# Fitting a helical minibinder to a bacterial response regulator

This site on a bacterial response regulator poses a problem of mixed chemistry. Methionines and phenylalanines offer a greasy surface, but around them lie charged side chains and loops with exposed backbone. A binder has to cover the nonpolar part while accommodating its polar border.

Target sequence: MTAPTILIIDDDPDFVEVTKVILETKQYNVKAAYNPKEGFASLEEETPDALILDVMMGKGADGFIFAREIRKDPRFEKMPILMLTSMREQTGFDFPGERIHSKFLPVDDYLEKGADPQVLLDKIENMI

Starting binder, a 94-residue helical miniprotein: SKKMLEKIDKAMEQVEKLAKDLGESDEEARDEFAKLFVAMYLNFIANKSEKLAKELEERYEELEKAEKKDKEKTVEELMELLEKAKEEVKKKMQ

In silico complex, binder last:
């Protein structure tokens, strides 16, 4: 049995490295991309078992736009996506503990960046 | 709770300020962030009322279909949708 593969798309290389180390404690195979273009290229090569996606890439929310676009592709319609946000940092409120309505959020779950690493691991385990 | 609604009101003010401050120089970034905030807020409201969820989903889809012609106007209409949704939640809490 091969270990699950997790793709991280985040423009912060330090965050990617820390997150990779955390995921590897669970024996996951980890791939990294640092922008939407690289992220899509990685998806074209191999569909991961889950995607960790920073929606706050760039000055705005490039990752959110990316999630909306890849959900239109049947290959990725059901691919588990954990959305990472900085919504609390940006606005003071992070909409905690809400269920996903796919019409609004084209992802399967979300988490504020800076959350406890165990919360991240638990969410990924529950998705795959 | 009243404290959570106050935090949401403050967050909406910050989004409106960010949209105004970014202006023409970062118009795409402004629109992207506004869309994310709207999506998260509508998702939050939908968790409070299934009836509102259905109405909001239909309206949101209409606005997304119209988006390509005028992105700035679409963002303004999405923010107006958030205000309407907030008022409906307030009425239900009374």
């Amino acid at each position: 049995m091969t270990a699950p593969t997790i793709l991280i798309i985040d423009d912060d290389p330090d965050f990617v490295e820390v997150t990779k180390v955390i995921l590897e404690t669970k024996q996951y195979n980890v791939k990294a991309a640092y922008n939407p273009k690289e992220g899509f290229a990685s998806l074209e090569e191999e569909t991961p078992d889950a995607l960790i996606l920073d929606v706050m890439m760039g000055k705005g929310a490039d990752g959110f736009i990316f999630a909306r676009e890849i959900r239109k592709d049947p290959r990725f319609e059901k691919m588990p996506i954990l959305m990472l946000t900085s919504m609390r940092e940006q606005t003071g409120f992070d909409f905690p503990g809400e269920r996903i309505h796919s019409k609004f959020l084209p992802v399967d779950d979300y988490l504020e960046k800076g959350a406890d690493p165990q919360v991240l691991l638990d969410k990924i385990e529950n998705m795959i | 709770s009243k404290k959570m609604l106050e935090k949401i009101d403050k967050a909406m003010e910050q989004v409106e300020k960010l949209a105004k401050d970014l202006g023409e120089s970062d118009e795409e970034a402004r629109d992207e962030f506004a869309k994310l905030f709207v999506a998260m807020y509508l998702n939050f409201i939908a968790n409070k009322s299934e009836k509102l969820a259905k109405e909001l989903e239909e309206r949101y889809e209409e606005l997304e279909k119209a988006e390509k012609k005028d992105k700035e106007k679409t963002v303004e209409e999405l923010m107006e949708l958030l205000e309407k949704a907030k008022e409906e939640v307030k009425k239900k809490m009374q």

All structures and outcomes here are computed predictions, and none comes from a measurement. Each variant is compared with the working design, the best one up to that point.

## The polar border

Problem: What do A53V and E57D, both in the binder's helix 3, do together?

Solution: Predicted affinity falls, and the starting binder remains the working design. The shorter Asp57 forms a salt bridge with target Lys103 but gives up Glu57's contact with target Phe104, which Val53 only grazes. Less cover for that ring may be the cost, though the two changes cannot be separated.

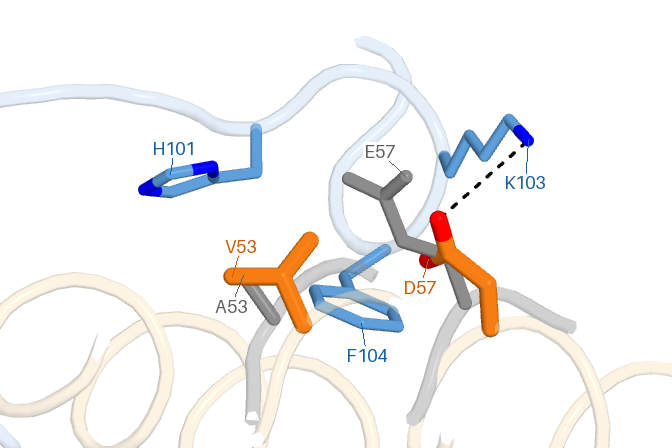
E57D and A53V near target His101, Lys103 and Phe104, with old side chains gray, new ones orange and target residues blue. In every panel, a dashed line is a polar contact in that particular model; the text follows the consensus of the predictions, so the two can differ.

Problem: How does the binder respond to E32N, which removes a charge from helix 2?

Solution: Predicted affinity holds about level, and the change is not kept. Glu32 hydrogen-bonds to the backbone of target Ala61 and Asp62, but sits close to Asp62's negative charge. Asn32 sheds both the bonds and the repulsion, resting only on target Ile65. The effects may cancel.

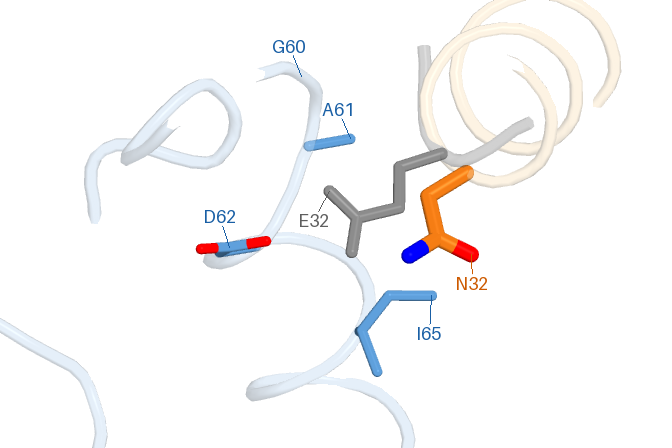
E32N beside target Ala61, Asp62 and Ile65.

Problem: What if that charge is reversed by E32K, with K48R farther along the helix?

Solution: The calculation shows no real preference, so neither is kept. Lys32 pairs with target Asp62, and Arg48 forms a salt bridge with target Glu98, which Lys48 hardly reaches. Salt bridges near solvent often repay little more than the cost of displacing water, which may apply here.

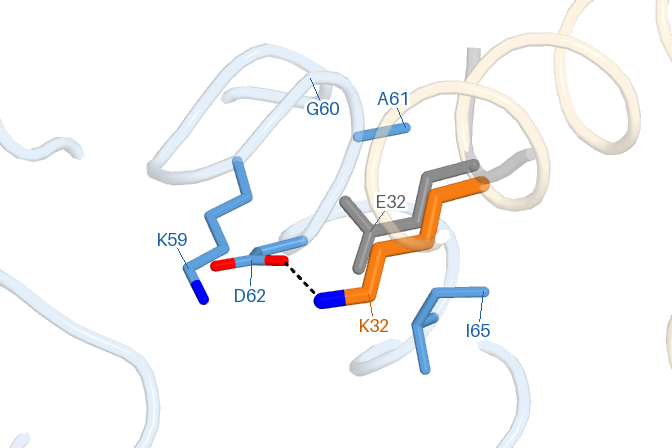
E32K beside target Lys59, Ala61, Asp62 and Ile65.

## The Phe93 and Phe95 patch

Problem: What follows from enlarging a helix 1 side chain with A11L?

Solution: The change is expected to reduce affinity and is dropped. Leu11 keeps alanine's contact with target Thr91 and reaches target Phe93. However, binder Ile8 loses Phe93, and binder Phe33 loses target Met87 and Gln90. The extra bulk seems to displace its neighbors.

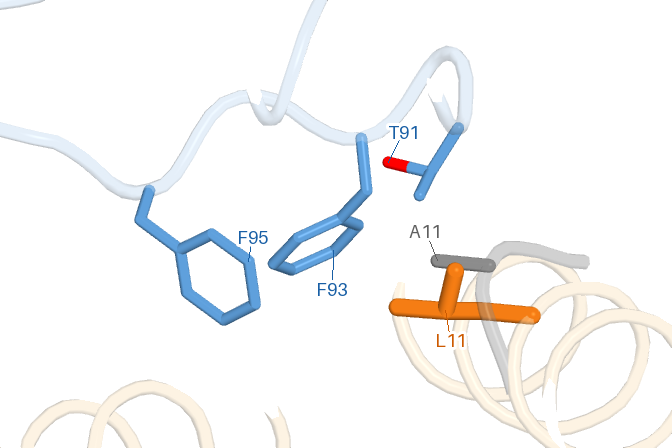
A11L among target Thr91, Phe93 and Phe95.

Problem: Does removing a hydroxyl from helix 2, through Y41F, matter?

Solution: It brings a predicted gain, and this variant becomes the working design. Either ring lies against target Phe95, and the tyrosine hydroxyl has no evident partner on the target. Phenylalanine plausibly suits this nonpolar patch because it leaves no polar group to satisfy. Nearby, binder Phe37 gains contact with target Phe93, while binder Met4 and Ile8 lose it.

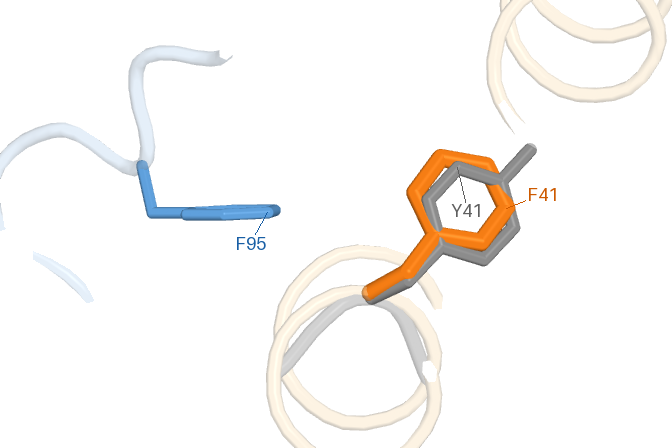
Y41F next to target Phe95.

## From Asp62 to the hydrophobic pocket

Problem: How does the new working design take E32K combined with E76K in helix 4?

Solution: Predicted binding is essentially unchanged, and both are set aside. Lys32 again replaces repulsion from target Asp62 with a salt bridge, while giving up the hydrogen bond to target Ala61's backbone. Binder position 76 has no lasting contact with the target as either residue.

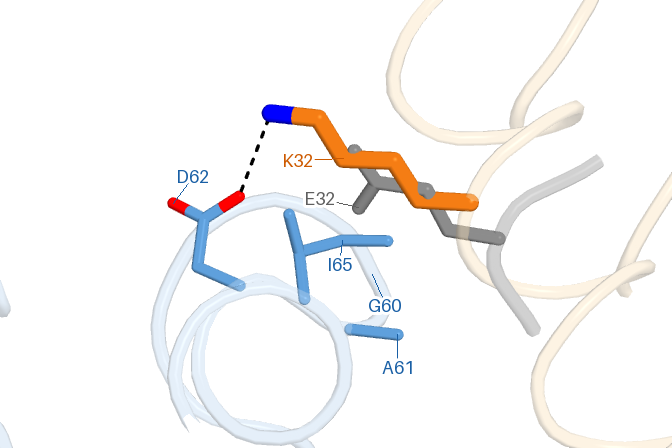
E32K near target Ala61, Asp62 and Ile65.

Problem: And what does E32K do alone?

Solution: It is neutral in the calculation, so Glu32 stays. The same bridge to target Asp62 forms, and contacts with target Ala61 and Ile65 persist. With negative, neutral and positive side chains faring alike, charge at this position appears to matter little.

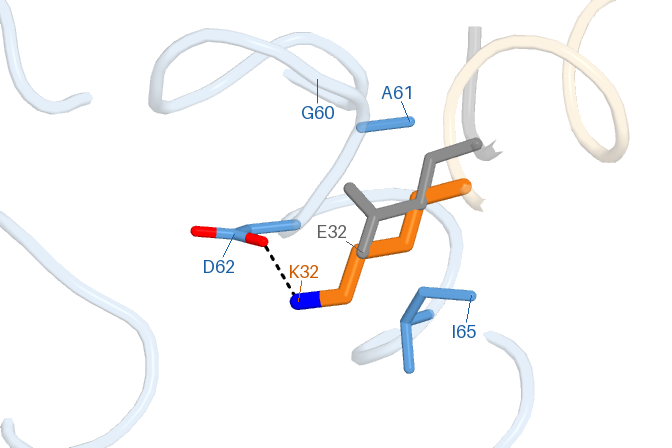
E32K with target Gly60, Ala61, Asp62 and Ile65.

Problem: What happens with L36F and F37Y, side by side in the middle of helix 2?

Solution: The pair is expected to enhance affinity and joins Y41F in the working design. Like Leu36, Phe36 sits among target Val55, Met56, Ala61 and Phe64, but it touches Met83 in place of Met87. Tyr37 leaves target Phe93 and Phe95, keeps Met87, gains Met56 and Thr91, and hydrogen-bonds to Gln90. A fuller pocket and a satisfied hydroxyl are both plausible benefits, but neither change is tested alone.

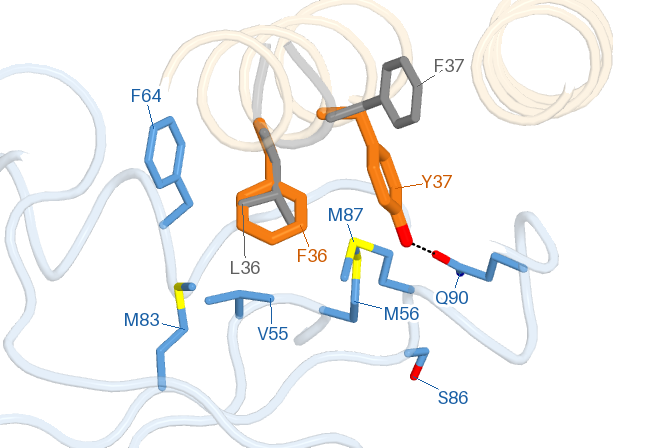
L36F and F37Y among target Val55, Met56, Phe64, Met83, Met87 and Gln90.

## Helix 1 and the Lys59 loop

Problem: What is the effect of adding acids to helices 1 and 2 with Q14E and A29E?

Solution: The result is a predicted loss, and neither is kept. Glu14 still touches target Thr91, and Glu29 lies against target Lys59, as alanine does, without forming a salt bridge. Elsewhere, binder Asn47 loses its hydrogen bond to target His101. Unpaired charge may be costly, but the contacts give no clear cause.

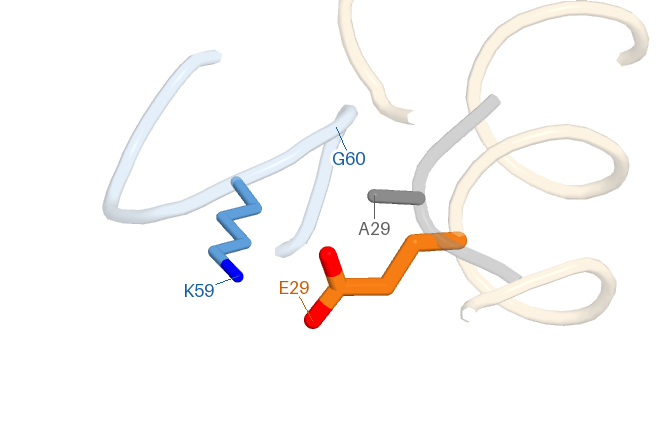
A29E beside target Lys59 and Gly60.

Problem: How does A29E fare when its partner is M4E, near the start of helix 1?

Solution: This variant is disfavored by the calculation and discarded. Met4 rests on target Phe95, whereas Glu4 merely brushes Phe93. Glu29 hydrogen-bonds to the backbone of target Gly60 but approaches the negative Asp62. Lost nonpolar contact and repulsion could each contribute.

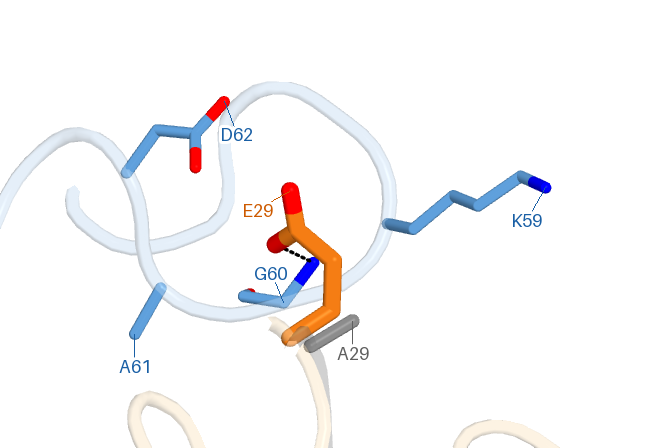
A29E near target Lys59, Gly60, Ala61 and Asp62.

## Around Phe104 and Phe64

Problem: What comes of Q14L in helix 1 together with A39R in helix 2?

Solution: They are predicted to impair binding, so the working design stands. Leu14 keeps the contact with target Thr91. Arg39 retains alanine's contacts with target Phe64 and Phe104 and adds hydrogen bonds to the backbone of Lys103 and Phe104, while binder Glu64 loses its salt bridge with target Arg68. A long, charged side chain may fit poorly here, though Q14L could share the blame.

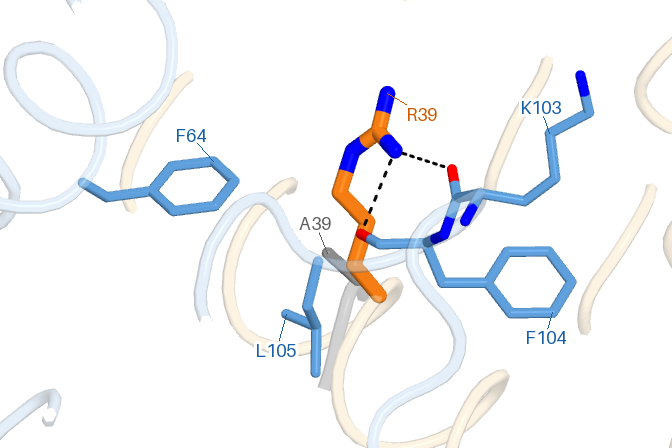
A39R among target Phe64, Lys103 and Phe104.

Problem: What does a ring in helix 3, introduced by A53F, do?

Solution: Predicted affinity drops, and Ala53 stays. Phe53 presses against target His101 and Phe104, which alanine scarcely reaches. Yet binder Ala46 loses His101 and binder Ala39 loses Phe104. The ring probably disturbs the seating of helix 2, consistent with the earlier loss in the variant carrying Val53.

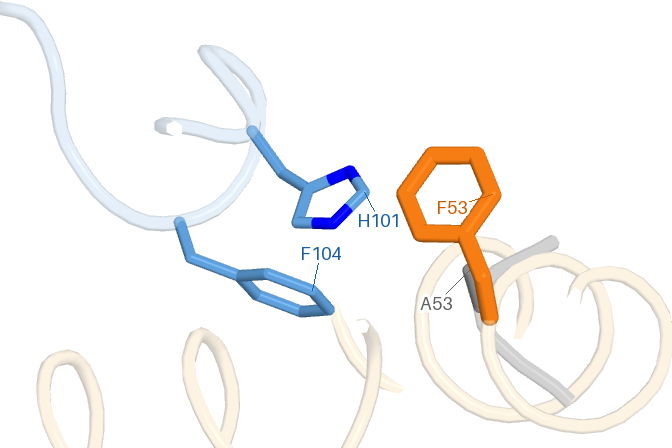
A53F beside target His101 and Phe104.

Problem: What if A53F is combined with F36H?

Solution: The predicted loss is large, and the pair is rejected. Phe53 behaves as before, while His36 keeps target Val55, Phe64 and Met83 but loses Phe36's contacts with Met56 and Ala61. Since A53F alone costs less, the extra penalty points to F36H, probably because a smaller, polar ring suits a greasy pocket badly.

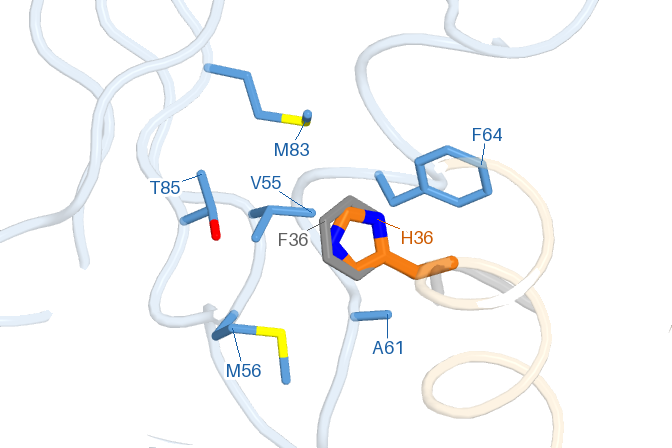
F36H among target Val55, Met56, Ala61, Phe64 and Met83.

## The loops flanking the pocket

Problem: What does A29E do with no accompanying change?

Solution: It is expected to reduce affinity and is not adopted. Glu29 again touches target Lys59, bonds to the Gly60 backbone and nears Asp62. That repulsion is not evident in the Q14E combination, which also loses, so it may be only part of the reason. The broader inference is that this loop accommodates alanine better than a longer acid.

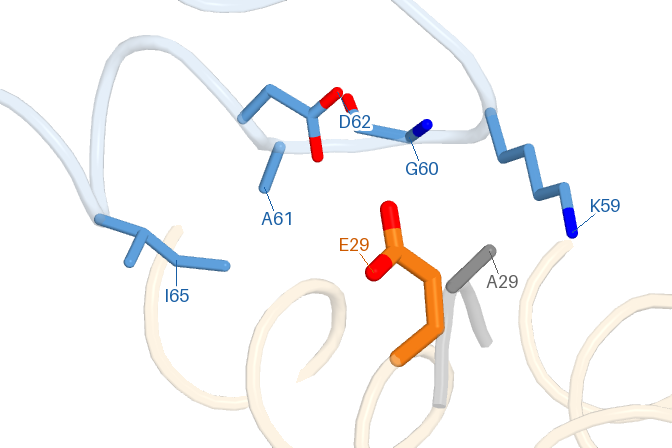
A29E beside target Lys59, Gly60 and Asp62.

Problem: How do F41W and F44Y, which enlarge two rings on helix 2, affect the design?

Solution: The calculation disfavors them, and both phenylalanines stay. Trp41 adds target Phe95 to the Phe93 contact that Phe41 now makes. Tyr44 keeps target Phe93, Phe95 and Glu98 but loses Met87 and Tyr110, and binder Tyr37 loses its hydrogen bond to target Gln90. Added bulk or polarity may unsettle this cluster, with either change responsible.

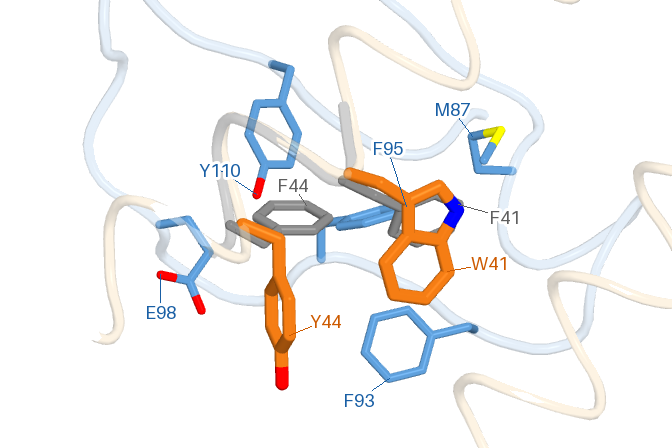
F41W and F44Y among target Met87, Phe93, Phe95, Glu98 and Tyr110.

Problem: What results from A11I in helix 1 with N43W in helix 2?

Solution: Predicted affinity falls sharply, and neither is kept. No reliable bound arrangement emerges, so only the old contacts can be read. Ala11 touches target Phe93, while Asn43 hydrogen-bonds to the backbone of target Arg99 and His101 and nestles against Ile100, Phe104 and Leu105. Tryptophan is unlikely to reproduce that fit, but Ile11 may also contribute, given the loss with Leu11.

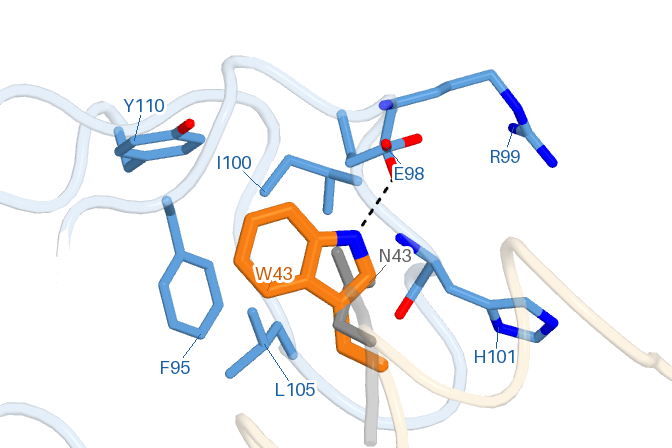
N43W beside target Arg99, Ile100, His101 and Leu105.

Problem: What do the tyrosines of S25Y in helix 1 and A46Y in helix 2 do?

Solution: They are predicted to impair binding severely, leaving the working design as it is. Ser25 skims target Lys59, and Tyr25 finds no stable contact. Ala46 touches target His101; Tyr46 also reaches Phe104 and hydrogen-bonds to Lys103. Meanwhile binder Asn43 loses packing against His101, and binder Met40 loses target Met83. Tyr46 may wedge the helix away, although its effect is not isolated.

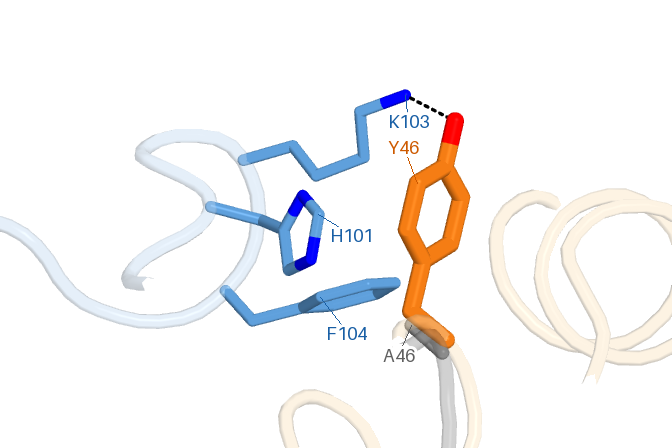
A46Y near target His101, Lys103 and Phe104.

## What the target wants

The best design carries L36F, F37Y and Y41F. Its predicted binding is far better than that of the starting binder, and its interface is modelled with confidence.

Final sequence: SKKMLEKIDKAMEQVEKLAKDLGESDEEARDEFAKFYVAMFLNFIANKSEKLAKELEERYEELEKAEKKDKEKTVEELMELLEKAKEEVKKKMQ

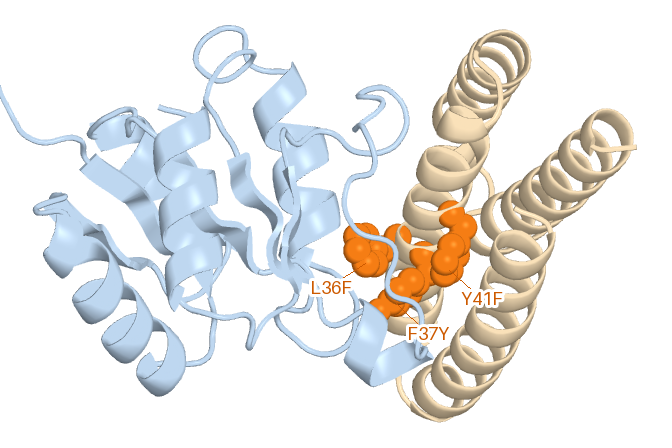
The final complex, with the target pale blue, the binder pale orange and side chains that differ from the start as orange spheres.

The predictions favor an interface carried by the binder's helix 2. They favor a nonpolar ring at position 36, in the target pocket of Val55, Met56, Phe64 and Met83, together with Tyr37, whose hydroxyl meets target Gln90. Binder Met40 covers target Met83 and Met87, while plain phenylalanines at 41 and 44 suit the target's Phe93 and Phe95 patch.

At the border, the favored design keeps binder Asn43 and Asn47, compact amides that bond to the target loop from Glu98 to His101. Helix 3 covers target Phe104 and offers glutamates to Lys103 and Arg68. Binder position 32 tolerates glutamate, asparagine or lysine.

The predictions favor keeping alanine at binder positions 11, 29 and 53 and, on evidence from paired changes only, at 39 and 46. They argue against a polar ring at 36, an acid at 29 and, less certainly, a bulky replacement for Asn43. On this target, a new contact often brings no predicted gain when it comes at the expense of those around it.